Changing an antibody against a YokE-like PH domain

The target was a YokE-like PH domain-containing protein from Microbispora, and the sequence used may represent just one domain of it.

Target sequence: MPLPSTVRERCRPFLDPDEVLHYLFPAYTQGANFIFAVTDRTITILHCGAFNRDRPKGVYARLPRATRIGPVNTNLDPVFRCNGMGYRVDDQYVSTILAADAEIAGAPVLPPDPEWET

The site included a target loop running from A50 to R55, strand residues such as Y28, F34 and K57, and a helical stretch near the N-terminus. The binder was an antibody Fv, numbered here sequentially along each chain rather than by an antibody scheme.

Starting design: VH: QVQLVESGGGLVQPGGSLRLSCAASGLTISDDSMNWVRQAPGKGLEWVSVINYMGYINYADSVKGRFTISRHNSKNTLYLEMNSLRPEDTAVYYCARYENGPYEPTWVWGQGTTVTVSS VL: DIQLTQSPSSLSASVGDRVTITCQASQDILDDLNWYQQKPGKAPKLLIYDASELLTGVPSRFSASGSGTDFTFTISSLQPEDIATYYCQHDGYFFEPRLTFGGGTKVEIK

A model of the two together, with the target as the first chain:
């Protein structure tokens, strides 16, 4: 389920006025709450403090859009590592992360299937 | 109809132990962060401890090593086990839940339970 | 650790007066500051969040402003039911979740 429009509106002030917001998802690590805002130009990681999961308080990190968010490990609760930090994410947002990574312009092309996958 | 009700307070000698309970109704304690906050007589509010929905736990320095927060999800009850009690632990103890919503935050507080540590 | 210093610690004012309370943070906390009202024998009640946002149902005579380190809480026209102690409060940073409260301001009617 996408985050409510009120949460989206709270995130907009932390982005450049002309950035186009494509994806928005919450993530968690070590008692802290974050929102990942994926735009046409950046991946902006907003921190929400310990108790305000829907209320961004400031920018934790701002990364180039070409930064990969995944892979997401789904063996247990879904987890990924980004910008040197491990995050947990709700199941419903795993596909959001995959979609965001699939859209990276200039991302490394996967090698031919048989020679790499197994 | 959301409610938090603390219990287990009382009079105890220095060095003693107590376990406080916070029973929840109208909400599920494992869905968000649960806190203990205390207030000594005539004093301000002091945060004591938190357990969040992921099981992450933190304590105020003044109680670390002596107090243990826990929860029992099927009983929908938060606990604070207090050991090695000191006179300065005398306070009203509140459990509190921060409740995120799509529009505005809310805090749900219990009415408190009183702990008195004295000879 | 972030510390919150409230001023004054107590005040007396007449019904209808403007009351102003300040809260100073030991470091920049942006707009991450809340204001609570606590009446004797009762649990605290949230009035204002994110420095200036009035919670639904809170009377409009309450307001607040500020950002960074300096915050102000105002009652534009003090009413008898506003007798209470008021607290500013900040959530913790990043990986150290905690609630930090100011020392409180006791408001009385003279």
């Amino acid at each position: 389920m996408p985050l409510p429009s009120t949460v989206r509106e709270r995130c907009r002030p932390f982005l450049d006025p002309d950035e186009v917001l494509h994806y928005l998802f919450p993530a968690y690590t070590q008692g802290a709450n974050f929102i990942f805002a994926v735009t046409d130009r950046t991946i902006t990681i907003l921190h929400c403090g310990a108790f305000n999961r829907d209320r961004p308080k400031g920018v934790y990190a701002r990364l180039p859009r070409a930064t990969r968010i995944g892979p997401v490990n789904t063996n247990l609760d879904p987890v990924f590592r980004c910008n040197g930090m491990g995050y947990r994410v709700d199941d419903q947002y795993v596909s959001t992360i995959l979609a965001a990574d699939a859209e990276i312009a200039g991302a490394p092309v996967l090698p031919p299937d048989p020679e790499w996958e197994t | 109809q959301v409610q938090l009700v603390e219990s287990g307070g009382g009079l105890v000698q220095p060095g003693g132990s107590l376990r406080l309970s916070c029973a929840a109704s109208g909400l599920t304690i494992s869905d968000d962060s649960m806190n203990w906050v205390r207030q000594a007589p005539g004093k301000g509010l002091e945060w004591v401890s938190v357990i969040n929905y992921m099981g992450y736990i933190n304590y105020a320095d003044s109680v670390k090593g002596r107090f243990t927060i826990s929860r029992h999800n099927s009983k929908n009850t938060l606990y604070l086990e207090m050991n090695s009690l000191r006179p300065e632990d005398t306070a009203v103890y509140y459990c509190a839940r921060y409740e995120n919503g799509p529009y505005e935050p809310t805090w749900v507080w219990g009415q408190g339970t009183t702990v008195t540590v004295s000879s | 650790d972030i510390q919150l210093t409230q001023s004054p610690s107590s005040l007396s004012a007449s019904v209808g007066d403007r009351v102003t309370i300040t809260c100073q943070a030991s470091q920049d906390i942006l707009d991450d500051l809340n204001w609570y009202q606590q009446k004797p024998g009762k649990a605290p009640k949230l009035l204002i969040y994110d420095a200036s946002e009035l919670l639904t149902g809170v009377p409009s005579r309450f307001s607040a402003s500020g950002s960074g380190t300096d915050f102000t809480f105002t009652i534009s026209s003090l009413q008898p039911e506003d007798i209470a102690t008021y607290y500013c409060q900040h959530d913790g940073y990043f990986f150290e979740p905690r609630l930090t409260f100011g020392g409180g301001t006791k408001v009385e009617i003279k």

All structures were predicted, and every effect on binding described here came from a computed assessment of the interface, not from an experiment. The starting design could not be placed on the target with confidence.

The first candidate combined heavy-chain Y53R/light-chain F94P, and the model estimated that it boosted binding. A defined pose emerged in which heavy-chain R53, in CDR-H2, lay against target Y28 and hydrogen-bonded to it, despite the like charge of target R53 nearby. Light-chain P94, in CDR-L3, only grazed target A32, though proline may have stiffened its loop. Neither change could be credited alone, and both were carried forward.

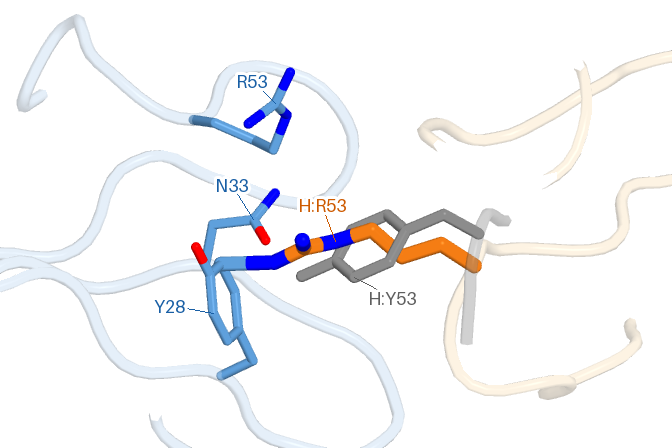
Heavy-chain Y53R, with the old side chain in gray, the new one in orange, and target Y28, N33 and R53 in blue. Throughout, dashed lines are the polar contacts of just the one model drawn; a bond that most other predictions lack is treated as absent in the text.

In predicted binding, heavy-chain Y56L made the antibody inferior to the best design so far. This CDR-H2 tyrosine had rested on target Q30, which leucine scarcely reached. Contacts gained elsewhere did not compensate, suggesting that a broad ring suited this surface better than a branched aliphatic group. The tyrosine stayed.

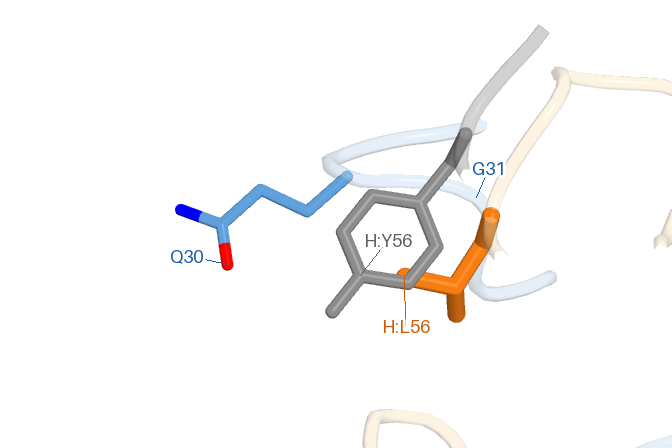
Heavy-chain Y56L beside target Q30 and G31.

Next came heavy-chain N52D, and binding rose, according to the model. The CDR-H2 asparagine had hydrogen-bonded to the backbone of target Q30, whereas aspartate packed against target Y28 and hydrogen-bonded there, plausibly because a carboxylate is a good partner for a tyrosine hydroxyl. Heavy-chain R53 moved from target Y28 to a hydrogen bond with target N33, and heavy-chain Y98 gained one to target N52. The change was kept.

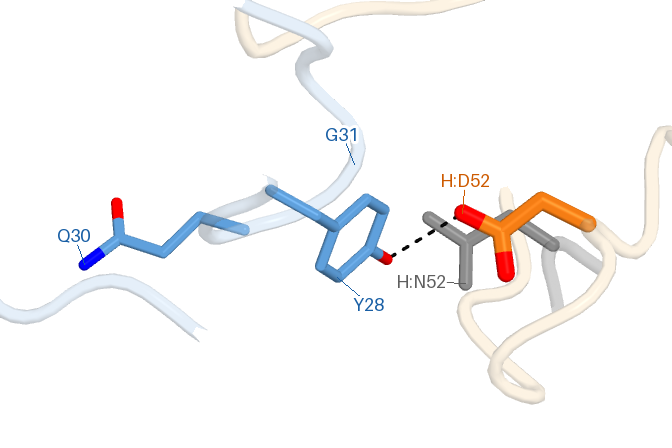
Heavy-chain N52D with target Y28, Q30 and G31.

For heavy-chain D52T, the model estimated diminished binding. Threonine gave up the hydrogen bond and packing at target Y28 and merely brushed target Q30. Heavy-chain R53 found a salt bridge to target D90, but the hydrogen bonds to target N33 and N52 disappeared. Aspartate seemed to organize its neighbors as well as make its own contact, and it was retained.

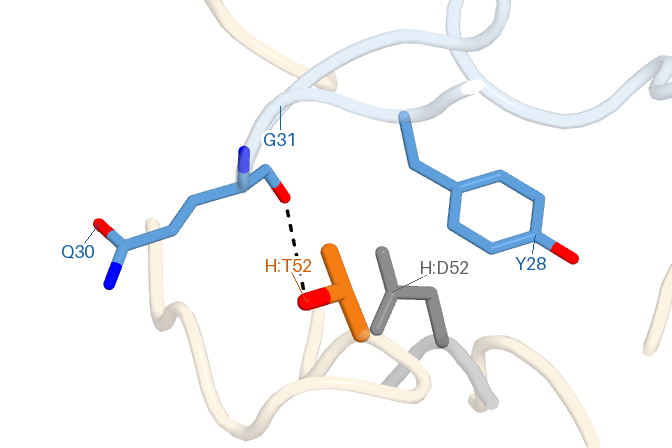
Heavy-chain D52T with target Y28, Q30 and G31.

Light-chain D91G/F95I left the candidate far inferior to the best design so far in predicted binding, with no reliable pose. In CDR-L3, D91 had packed against target F51, while F95 had covered target A32, F34, Y60 and M85. Isoleucine may have filled that hydrophobic patch poorly, or glycine may have loosened the loop. Both changes were discarded.

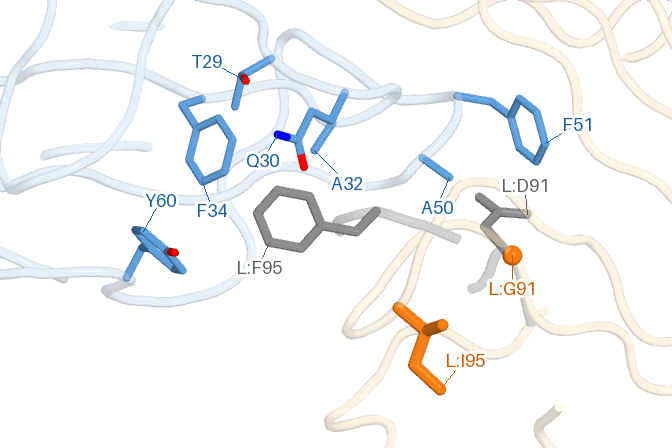
Light-chain D91G/F95I laid onto the earlier design's pose, near target A32, F34, F51 and Y60.

With light-chain L99V, modelled binding held about steady. Both leucine and valine packed against target F51, so this CDR-L3 position appeared to tolerate a smaller hydrophobic side chain. Nearby, light-chain Y93 traded packing on target H47 for a backbone hydrogen bond with target A50. The change was not adopted.

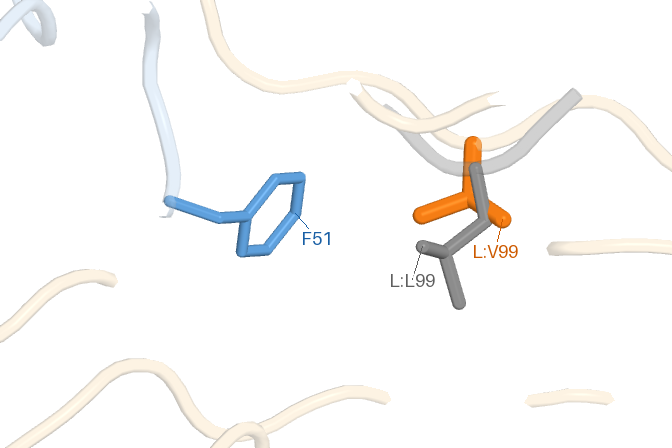
Light-chain L99V beside target F51.

The model estimated that heavy-chain Y56N greatly diminished binding. Tyrosine had lain across target Q30 and G31, and with asparagine the antibody could no longer be placed reliably. Glycine leaves its backbone exposed for a flat ring to rest on, which may explain why neither leucine nor the small, polar asparagine could stand in. The tyrosine again stayed.

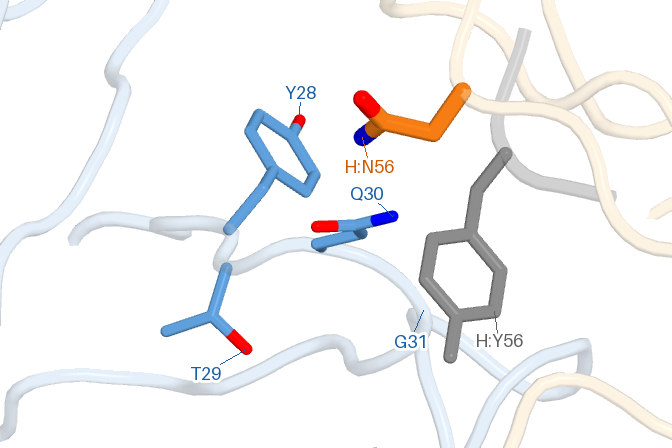
Heavy-chain Y56N with target Y28 through G31.

Heavy-chain M54V was predicted to make a binder inferior to the best design so far. The CDR-H2 methionine had reached both target Y28 and R88, but valine touched only R88. Heavy-chain D52 also lost its hold on target Y28. A long, flexible side chain probably fitted here better than a short, branched one, and methionine was retained.

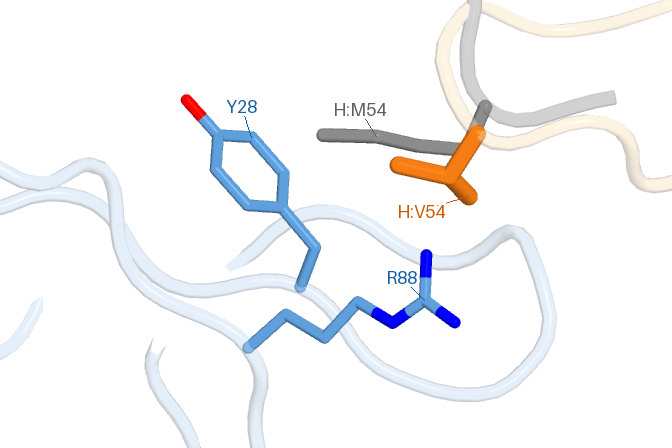
Heavy-chain M54V with target Y28 and R88.

Heavy-chain P105Y/light-chain L99D was tried next, and binding dropped sharply in the model, leaving no dependable pose. Heavy-chain P105, in CDR-H3, had only skimmed target R55, while light-chain L99 had packed against target F51. A charge beside that phenyl ring could have been costly, as could replacing a loop-shaping proline with a bulky residue. Neither change was kept.

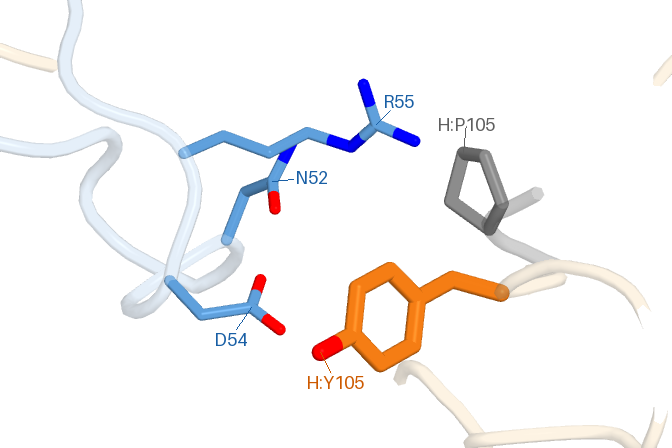
Heavy-chain P105Y laid onto the earlier design's pose, near target N52, D54 and R55.

The model estimated that heavy-chain G101D/light-chain G92N greatly boosted binding. Light-chain G92 had made only glancing contact with target A50. Asparagine there packed against target G49 and hydrogen-bonded to the backbone of target C48, A50, F51 and N52. An amide both donates and accepts hydrogen bonds, which suits exposed loop backbone.

In CDR-H3, G101 had made no steady contact and D101 only grazed target D54, but neighboring N100 gained packing on target R53, and P102 on target P4 and D54. The light-chain change offered the more visible explanation, although either glycine replacement might have steadied its loop, and neither was tested alone. Both were carried forward.

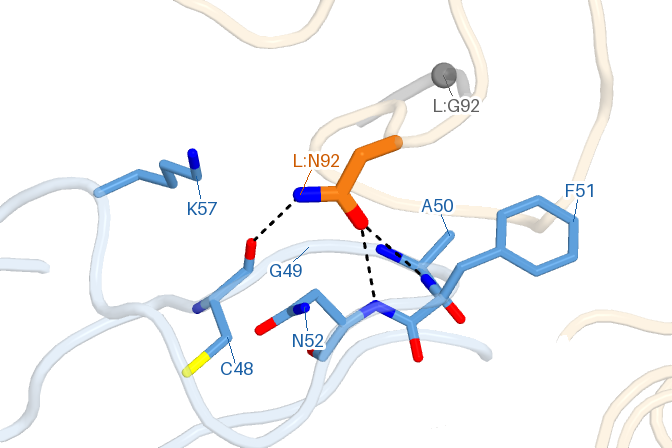
Light-chain G92N, with the old binder laid onto the new pose, beside target C48 through N52 and K57.

In predicted binding, light-chain Y49Q/D91F was far inferior to the best design so far and yielded no trustworthy pose. Framework residue Y49 had lightly touched target R55, and D91 had just reached target F51. Such faint contacts did not explain the loss, though phenylalanine might have crowded the target loop. The pair was dropped.

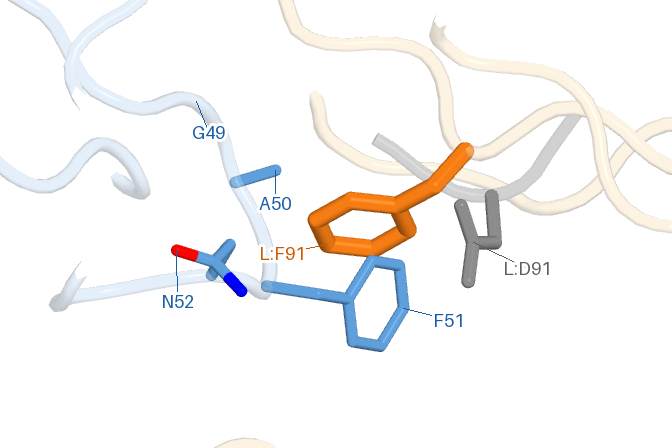
Light-chain D91F laid onto the earlier design's pose, near target G49 through N52.

With heavy-chain N100R/light-chain R98V, modelled binding fell steeply and the pose became uncertain. Heavy-chain N100 had hydrogen-bonded to target D54 and the backbone of target R53, whereas light-chain R98 had only brushed target F51. Arginine may have been too long to reproduce those close bonds, but the light-chain change could also have contributed. Both were set aside.

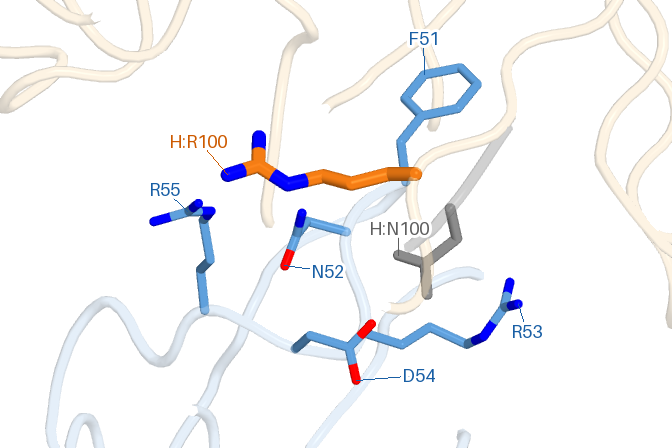
Heavy-chain N100R laid onto the earlier design's pose, near target F51 through R55.

For heavy-chain Y56N/Y98R, the model estimated much weaker binding and found no convincing pose. The candidate removed one ring from target Q30 and G31, and another, in CDR-H3, that had packed against target F51 and N52 and hydrogen-bonded to the latter. Since Y56N alone had already unsettled an earlier design, the cost of Y98R remained unknown. Both tyrosines stayed.

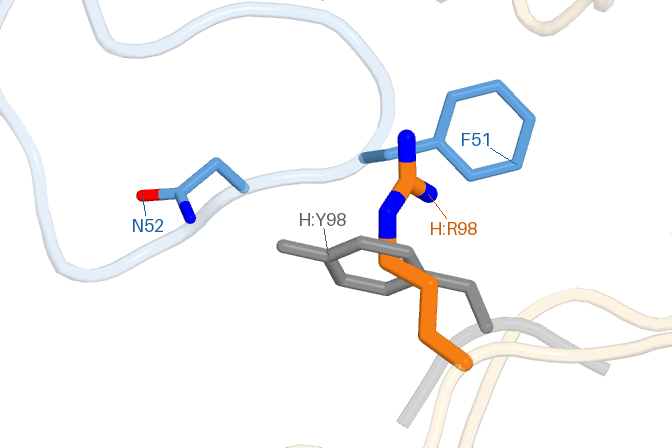
Heavy-chain Y98R laid onto the earlier design's pose, near target F51 and N52.

Heavy-chain S33T/light-chain P94D was expected to bind far less well than the best design so far. In CDR-H1, threonine packed against target F51 as serine had. Light-chain D94 replaced proline's faint contacts with a backbone hydrogen bond to target H47, but light-chain D31 and D50 lost their salt bridges to target K57. Removing the proline may have shifted the light chain, though the threonine could not be excluded as a cause. Neither was kept.

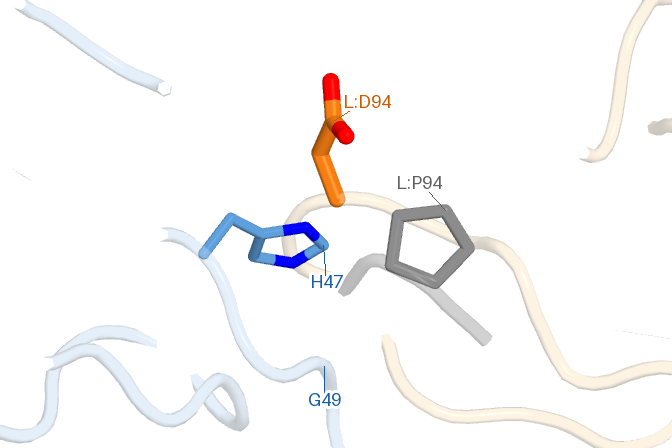
Light-chain P94D with target H47 and G49.

Light-chain L99V was then tried on the updated design, and binding held about steady, according to the model. Valine preserved the packing against target F51. Light-chain D31 gained a salt bridge to target R55, while light-chain D50 lost one to target K57 and light-chain N92 lost its bond to target C48. These shifts apparently balanced out, and leucine remained.

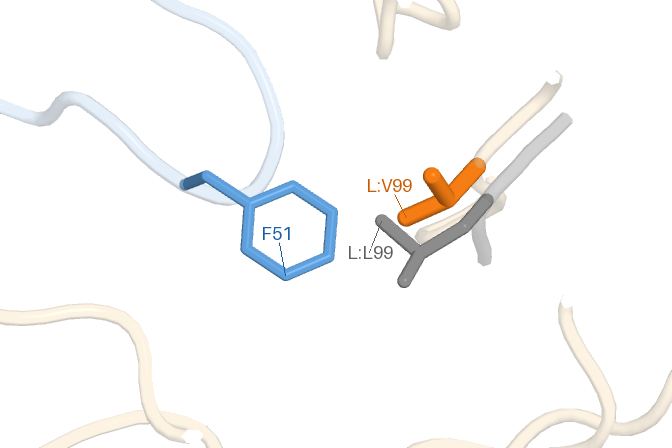
Light-chain L99V next to target F51.

The model estimated that heavy-chain N100F greatly diminished binding. Phenylalanine packed against target M1, R53 and D54, but its ring could not make asparagine's hydrogen bonds. Heavy-chain Y98 also lost its bond to target N52, and heavy-chain P102 its packing on target P4 and D54. This single change suggested that compact polar contacts mattered more here than bulk, and it was rejected.

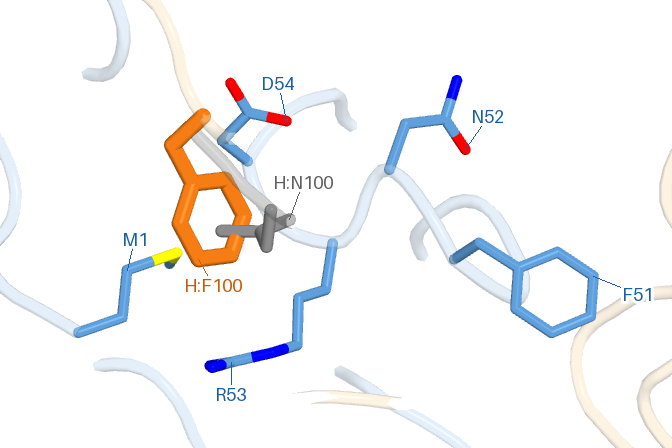
Heavy-chain N100F with target M1 and F51 through D54.

Heavy-chain N35W/light-chain Y93I made the candidate far inferior to the best design so far in predicted binding. In CDR-H1, tryptophan packed against target F51, which asparagine had hardly touched. However, light-chain I93 lost the backbone hydrogen bond that tyrosine had made with target A50, and light-chain N92 lost its bonds to target C48, A50 and F51. Either the large indole or the branched isoleucine may have disturbed the fit of CDR-L3 against the target loop. The pair was discarded.

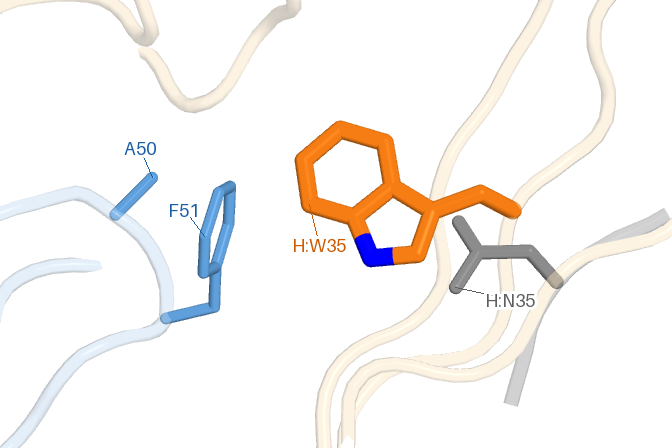
Heavy-chain N35W with target A50 and F51.

The best design overall carried heavy-chain N52D/Y53R/G101D and light-chain G92N/F94P. It had a confidently modelled interface and was predicted to bind far better than the starting design.

Final design: VH: QVQLVESGGGLVQPGGSLRLSCAASGLTISDDSMNWVRQAPGKGLEWVSVIDRMGYINYADSVKGRFTISRHNSKNTLYLEMNSLRPEDTAVYYCARYENDPYEPTWVWGQGTTVTVSS VL: DIQLTQSPSSLSASVGDRVTITCQASQDILDDLNWYQQKPGKAPKLLIYDASELLTGVPSRFSASGSGTDFTFTISSLQPEDIATYYCQHDNYPFEPRLTFGGGTKVEIK

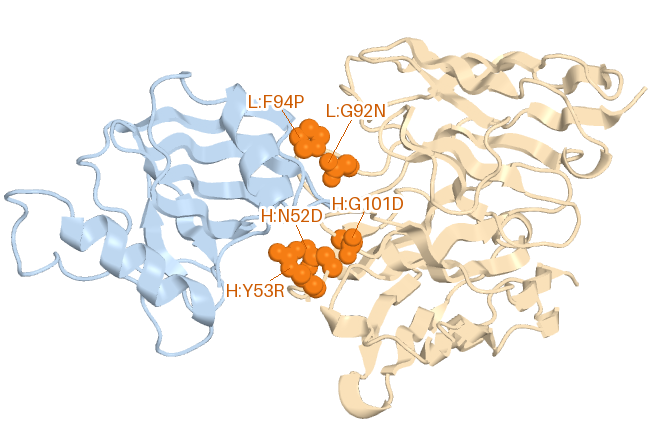
The whole final complex, with the target in pale blue, the binder in pale orange, and side chains that differ from the start as orange spheres.

The predictions favored a binder that surrounded target F51 while hydrogen-bonding to the loop that carried it. Heavy-chain S33, V50, Y98 and W107 and light-chain P97 and L99 supplied the packing, with valine also tolerated at light-chain 99. Asparagines at light-chain 92 and heavy-chain 100 bonded to the loop's backbone, as did the main chain of light-chain Y93. Acidic residues met the flanking positive charges: heavy-chain D32 paired with target R53, light-chain D31, D32 and D50 with target K57, and light-chain D50 also with target R55.

Around target Y28 through F34, the predictions favored aspartate at heavy-chain 52, a long hydrophobic side chain at heavy-chain 54 and an aromatic ring at heavy-chain 56. Heavy-chain R53 and D101 and light-chain N92, P94 and F95 also belonged to the preferred design, although they were tested only in paired changes. The clearest things to avoid were losing the ring at heavy-chain 56, placing short, branched residues at heavy-chain 52 or 54, and trading the hydrogen bonds of heavy-chain N100 for bulk. Less directly, the paired changes argued against adding charge or large rings beside target F51.